Interviewer: The target is phage protein U from Hyphomicrobiales: MSTLISVGAAPLRLIGLNPQRLSHQSETRLPGRATFTGMDYQATGRGERLARIEVLTLPHVFGGLDALGWLEAHHLNQDPVTYFRLEANYLGRLLGQVVIRELYVDEERLHPFTGRGRMLTAELGLVFV

The starting minibinder is: SKKAIRREIKEVRADIKELKKERKMVKKAIKFAKKDPSAAEQLKILRRMLKAIRKELRVFRAELKELLAAQ

A model of the two together, with the target as the first chain:
């Protein structure tokens, strides 16, 4: 089960910025189906469609910092970018245009001599536009 | 420590194996996208991914070489 993802210019791959967790808060809307009344439409995804992606990289080995740099640039600029996924059946799916609304970066497993992180994790909060 | 180096060697070897699988999948997806005139954007993304995968395979192989020398 291999999934390759791209968010704008940033490829998210097993090696590099490796997707650890994907969650989508987009619900299938059916014509004529009753929607939840009184619920926060952001939590149901009716007014906004949301996605979250958790990724991991080993920056000193892989140069995955290029992809992280693209995510940071896309986030800083708030540019709509293409969210793409290659599925196991080799079909490329354009999931839509997204903005990176949230970007959290953690450095873990600090090197004992340099103090630099040997492992970076990041969490992206995406809003479909 | 030697135990930590051996662990990293195992991880890098597994990562190389996964990168090879990823490369194969992207190459096959490129083959499909080339036959579909409506998949031009997908083809562009896939080619960028293939280039990145090939670059990272070179990096991983170099890392493995360094770890083996430090063993």
């Amino acid at each position: 089960m291999s999934t390759l993802i791209s968010v704008g210019a940033a490829p998210l791959r097993l090696i590099g910025l490796n997707p650890q967790r994907l969650s989508h808060q987009s619900e299938t809307r059916l014509p004529g189906r009753a929607t939840f009344t009184g619920m926060d439409y952001q939590a149901t995804g009716r007014g906004e469609r949301l996605a979250r992606i958790e990724v991991l990289t080993l920056p000193h080995v892989f140069g995955g910092l290029d992809a992280l740099g693209w995510l940071e640039a896309h986030h800083l600029n708030q540019d709509p970018v293409t969210y793409f996924r290659l599925e196991a059946n080799y079909l490329g799916r354009l999931l839509g245009q997204v903005v990176i609304r949230e970007l959290y970066v953690d450095e873990e497993r600090l090197h004992p001599f340099t103090g630099r992180g040997r492992m970076l994790t990041a969490e992206l909060g995406l809003v479909f536009v | 420590s030697k135990k930590a180096i051996r662990r990293e060697i195992k991880e890098v070897r597994a990562d190389i194996k996964e990168l090879k699988k990823e490369r194969k999948m992207v190459k096959k997806a490129i083959k499909f996208a080339k036959k579909d005139p409506s998949a031009a954007e997908q083809l562009k993304i896939l080619r960028r991914m293939l280039k990145a995968i090939r670059k990272e395979l070179r990096v991983f192989r170099a890392e493995l070489k360094e770890l083996l020398a430090a063993q």

All structures and binding effects here are computed predictions, not experimental measurements.

Does the binder change E56D cost us anything in binding?

Designer: No, it brings a large predicted gain. The starting design has no reliable placement on the target, whereas Asp56, on the binder's second helix, forms a salt bridge with target Arg13. The shorter side chain may position the same charge better. This candidate becomes the template, the best design so far, on which we build.

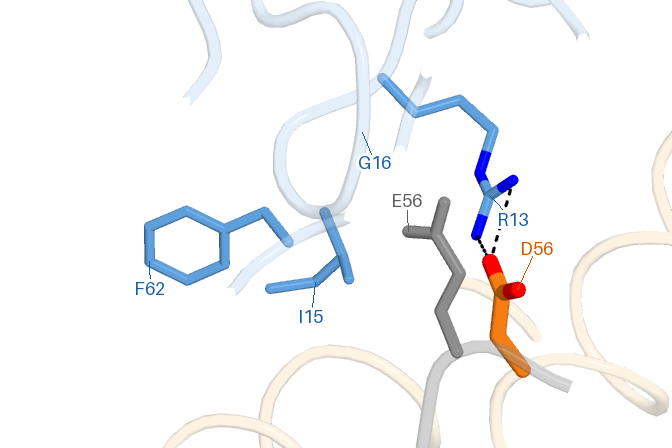
E56D, with the old side chain gray, the new one orange, and target Arg13, Ile15 and Phe62 blue. Only one of the repeated predictions is pictured each time, with dashes for its possible hydrogen bonds; only those that persist from model to model count as bonds in the text.

Interviewer: True or false: relative to the template, E22I would favor binding.

Designer: False; it is predicted to disfavor binding strongly. Glu22, on the first helix, rests against target Leu4, pairs with Arg13 and hydrogen-bonds to Leu14's backbone. Isoleucine cannot make those polar links, which may be why the binder's placement becomes uncertain.

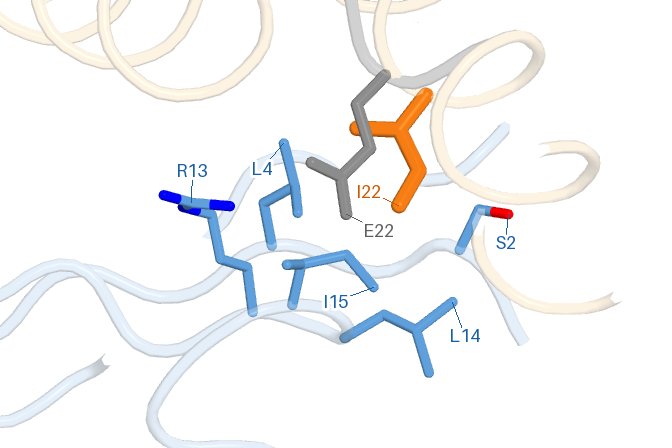
E22I beside target Leu4, Arg13 and Leu14.

Interviewer: Does E11Y represent an improvement?

Designer: No; predicted binding is about the same. Glu11, on the first helix, has no lasting target contact. Tyrosine reaches target His60, but that apparently adds little, so we keep glutamate.

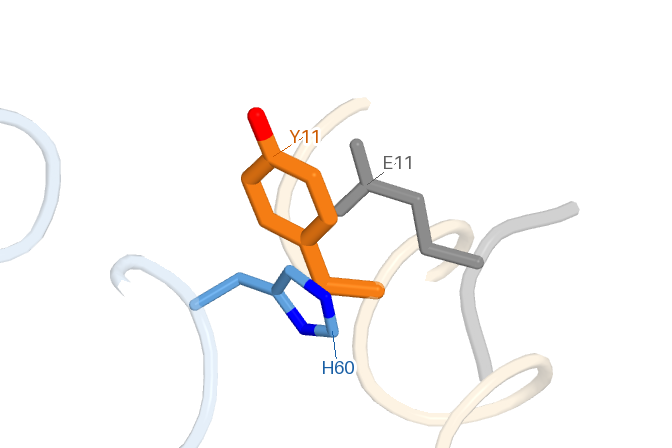
E11Y beside target His60.

Interviewer: Does L46F cost us anything?

Designer: Yes, much predicted binding is lost. Leu46, on the second helix, nestles against target Phe84 and Leu86. With phenylalanine, no convincing complex emerges. The patch is hydrophobic, but may lack room for a rigid ring.

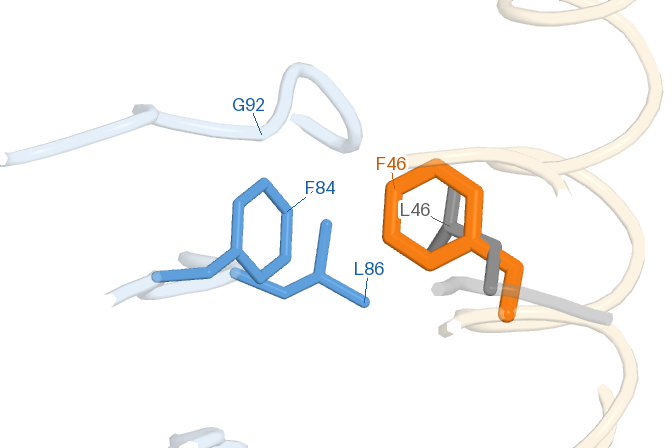
L46F beside target Phe84 and Leu86.

Interviewer: True or false: R54K would favor binding.

Designer: False; modelled binding is essentially unaffected. Both side chains are positive, and neither steadily engages the target from this second-helix position. The template stays.

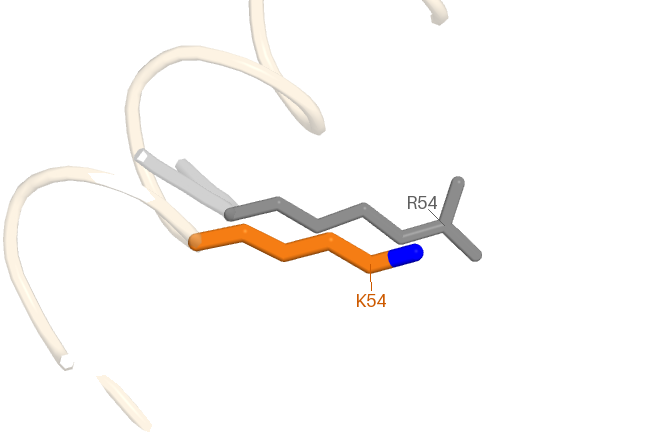
R54K, with no target residue near enough to draw.

Interviewer: Is E41N an improvement?

Designer: No, a predicted regression. Glu41, on the second helix, hydrogen-bonds to target Thr82 and lies against Leu94. Asparagine loses the bond and only grazes the leucine, suggesting that it is too short.

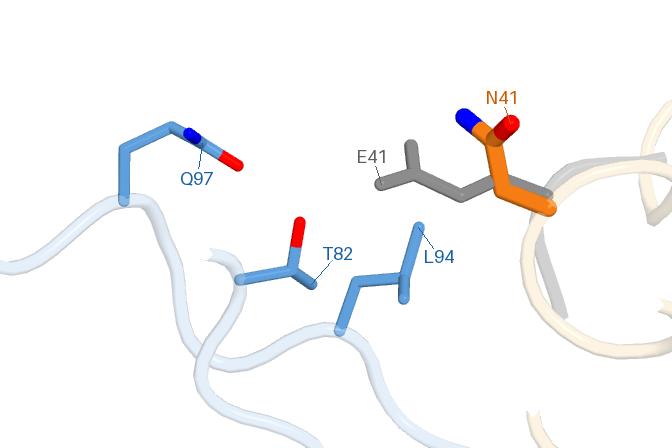
E41N beside target Thr82 and Leu94.

Interviewer: Is there a cost to R48I?

Designer: Yes, predicted binding falls. Arg48, on the second helix, donates a hydrogen bond to the backbone of target Gly8. Isoleucine has no side-chain donor and finds no lasting partner. Binder Ile53 gains contact with target Arg13, apparently without making up the loss.

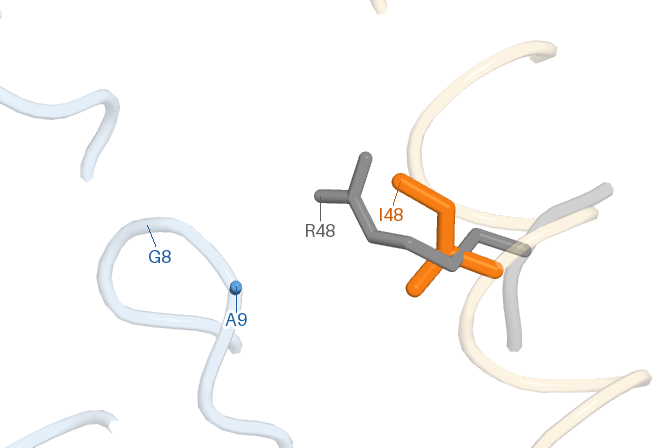
R48I beside target Gly8 and Ala9.

Interviewer: True or false: A52S would favor binding.

Designer: True, according to the prediction. Ala52, on the second helix, only brushes target Arg13, while serine's hydroxyl hydrogen-bonds to it. Binder Met49 and Ile53 also close around that arginine, though Met49 gives up target Ile5, Ser6 and Phe84. Holding the arginine more fully plausibly outweighs those losses. The template is now A52S/E56D.

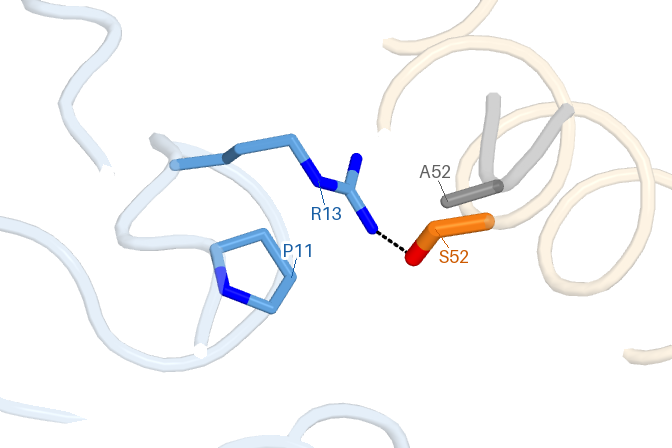
A52S beside target Pro11 and Arg13.

Interviewer: Does E63M improve binding?

Designer: No, the computed result is a regression. Neither glutamate nor methionine holds the target from this second-helix position, so the contacts don't explain it.

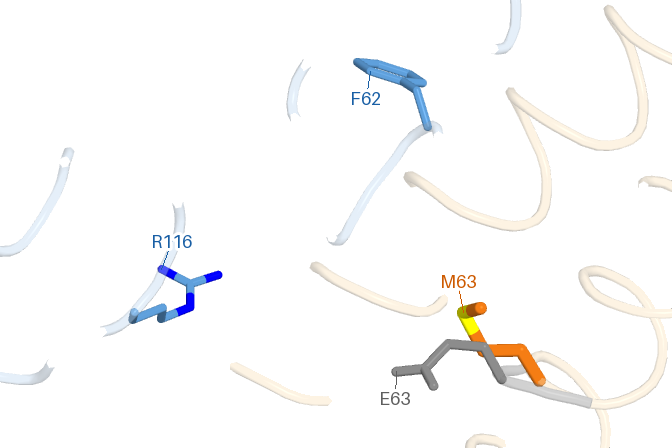
E63M with target Phe62 and Arg116.

Interviewer: Does L19E cost us binding?

Designer: Yes, binding is expected to weaken. Leu19, on the first helix, lies against target Ile15. Glutamate keeps that contact and adds a salt bridge to target Arg13, but binder Ser52 loses its bond to that arginine, and binder Asp15 leaves target Ile15. The new charge may disturb an arrangement that already serves the arginine.

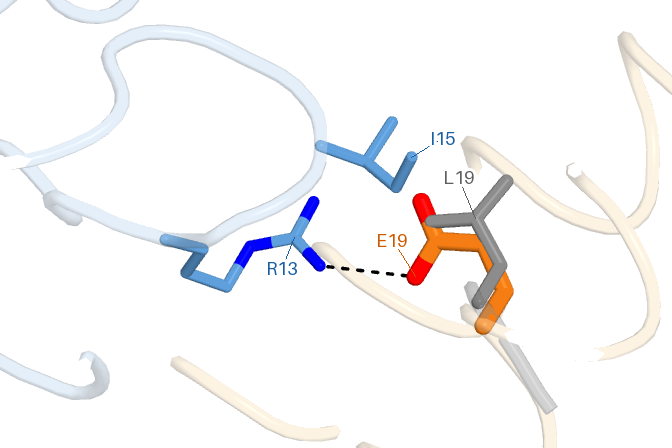
L19E beside target Arg13 and Ile15.

Interviewer: True or false: E22W would favor binding.

Designer: False; predicted binding is far worse. In this template, binder Glu22 touches target Leu4, pairs with Arg13 and bonds to the backbones of Leu14 and Ile15. Tryptophan leaves the binder without a dependable placement, perhaps because it is too bulky here.

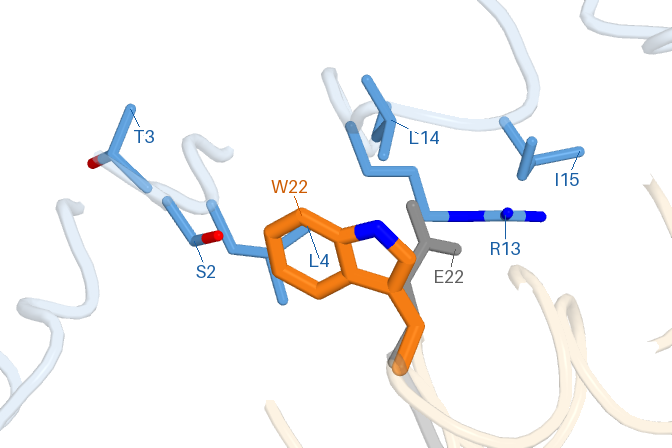
E22W beside target Leu4, Arg13, Leu14 and Ile15.

Interviewer: Does E22I represent an improvement on the current template?

Designer: Yes, a predicted improvement. Ile22 gives up glutamate's polar links but packs against target Leu4 and Arg13. Binder Met25 moves from target Leu86 to Met1, and binder Met49 from target Arg13 to Ile5. Binder Arg48 gains target Ala9, while binder Asp15 loses target Ile15.

Only Ser52 separates this candidate from the earlier E22I, which fares so poorly. Perhaps serine gives the target's arginine another polar partner, freeing position 22 for hydrophobic packing. The template becomes E22I/A52S/E56D.

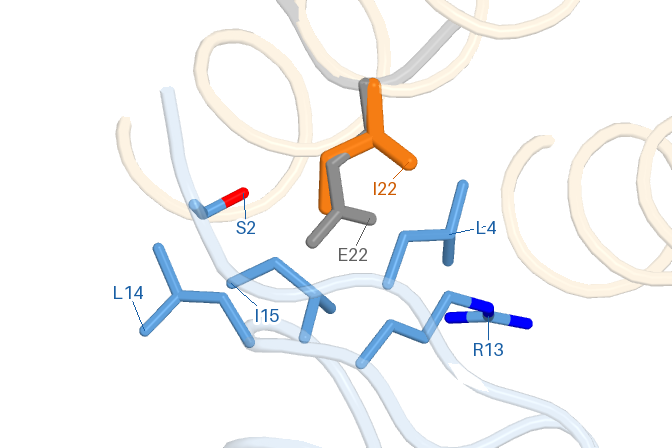
E22I beside target Leu4, Arg13 and Ile15.

Interviewer: Does E41D cost us anything?

Designer: Yes, a great deal of predicted binding. Binder Glu41 rests on target Leu94, which aspartate hardly reaches. Binder Asp15 regains target Ile15, and binder Asp56 no longer sits close to the like-charged target Asp66, yet neither rescues it. Since asparagine and aspartate both lose out, length seems to matter even when charge is kept.

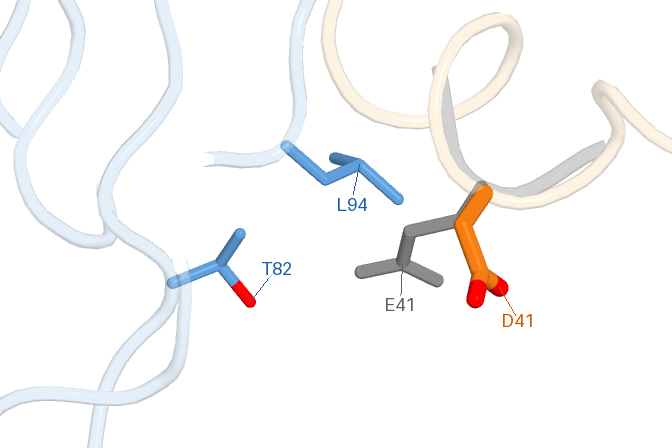
E41D beside target Thr82 and Leu94.

Interviewer: True or false: M49Y would favor binding.

Designer: False; modelled binding drops sharply. Met49, on the second helix, fits among target Leu4, Ile5, Ser6 and Phe84. Tyrosine trades target Ile5 and Phe84 for Pro11, Arg13 and a hydrogen bond to Leu12's backbone. Those contacts apparently cannot replace methionine's flexible fit.

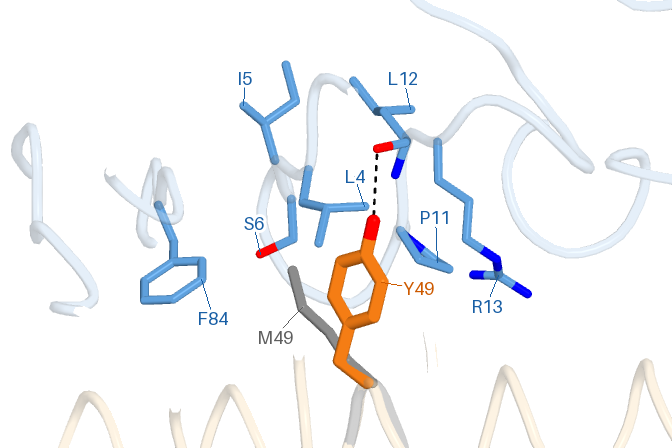
M49Y among target Leu4, Ile5, Ser6, Pro11, Leu12, Arg13 and Phe84.

Interviewer: Is M49Q an improvement?

Designer: No, a large predicted regression, with no trustworthy bound arrangement. Glutamine is close to methionine in size, but its polar amide probably suits the greasy surface of target Leu4, Ile5 and Phe84 poorly.

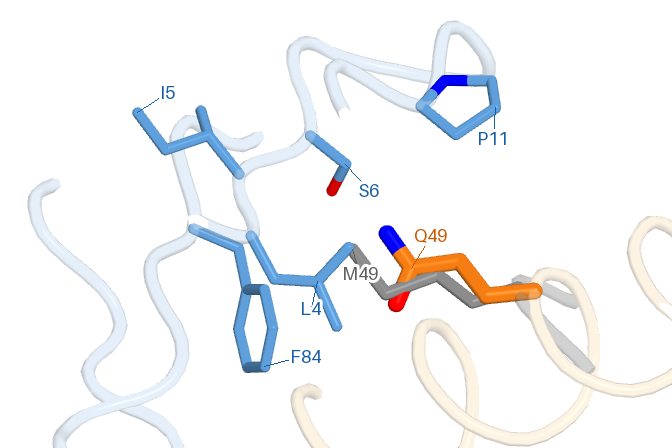
M49Q laid onto the template's pose, beside target Leu4, Ile5, Ser6 and Phe84.

Interviewer: Do we lose any binding with L19I?

Designer: Yes, the predicted loss is large. Both side chains touch target Ile15, but binder Ile22 loses target Leu4. Meanwhile, binder Met25 regains target Leu86, and binder Asp56 parts from target Asp66. Branching nearer the backbone may shift how the first helix sits.

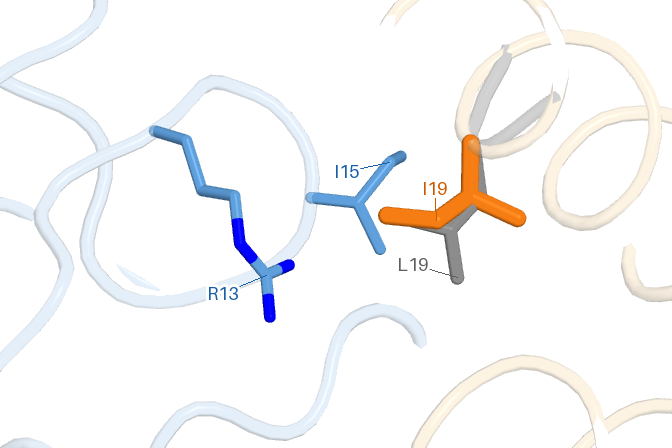
L19I beside target Arg13 and Ile15.

Interviewer: Which candidate is best overall?

Designer: E22I/A52S/E56D, which has a confidently modelled interface and is predicted to bind far better than the start. Its sequence is: SKKAIRREIKEVRADIKELKKIRKMVKKAIKFAKKDPSAAEQLKILRRMLKSIRKDLRVFRAELKELLAAQ

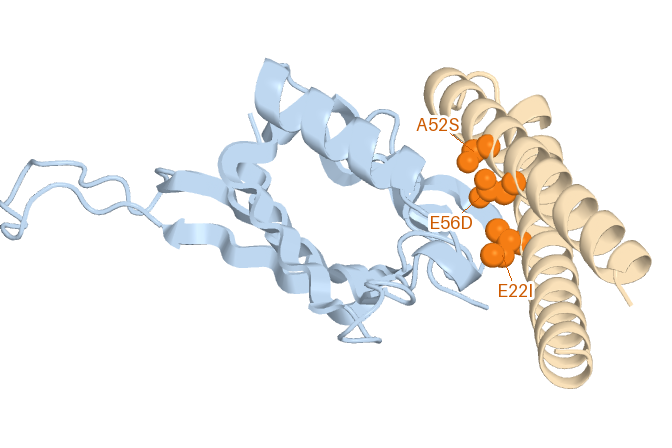
The final complex, with the target pale blue, the binder pale orange and the E22I/A52S/E56D side chains as orange spheres.

Interviewer: What does this target want from a binder?

Designer: The predictions favor surrounding target Arg13 with a short acid at binder position 56, a small hydroxyl at 52, and isoleucines at 53 and, once Ser52 is present, 22.

They also favor closely fitted hydrophobic side chains: binder Leu19 on target Ile15, binder Leu46 on target Phe84, and flexible binder Met49 between target Leu4 and Phe84. Long polar side chains supply reach, from binder Glu41 to target Leu94 and from binder Arg48 to target Gly8's backbone. Binder Phe32 on target Tyr90 and binder Phe60 on target Ile15 and Phe62 extend the interface, though no candidate tests them.

In the binder, the predictions argue against aromatic rings at 22, 46 and 49, an amide at 49, shortening 41, glutamate or isoleucine at 19, isoleucine at 48 and methionine at 63.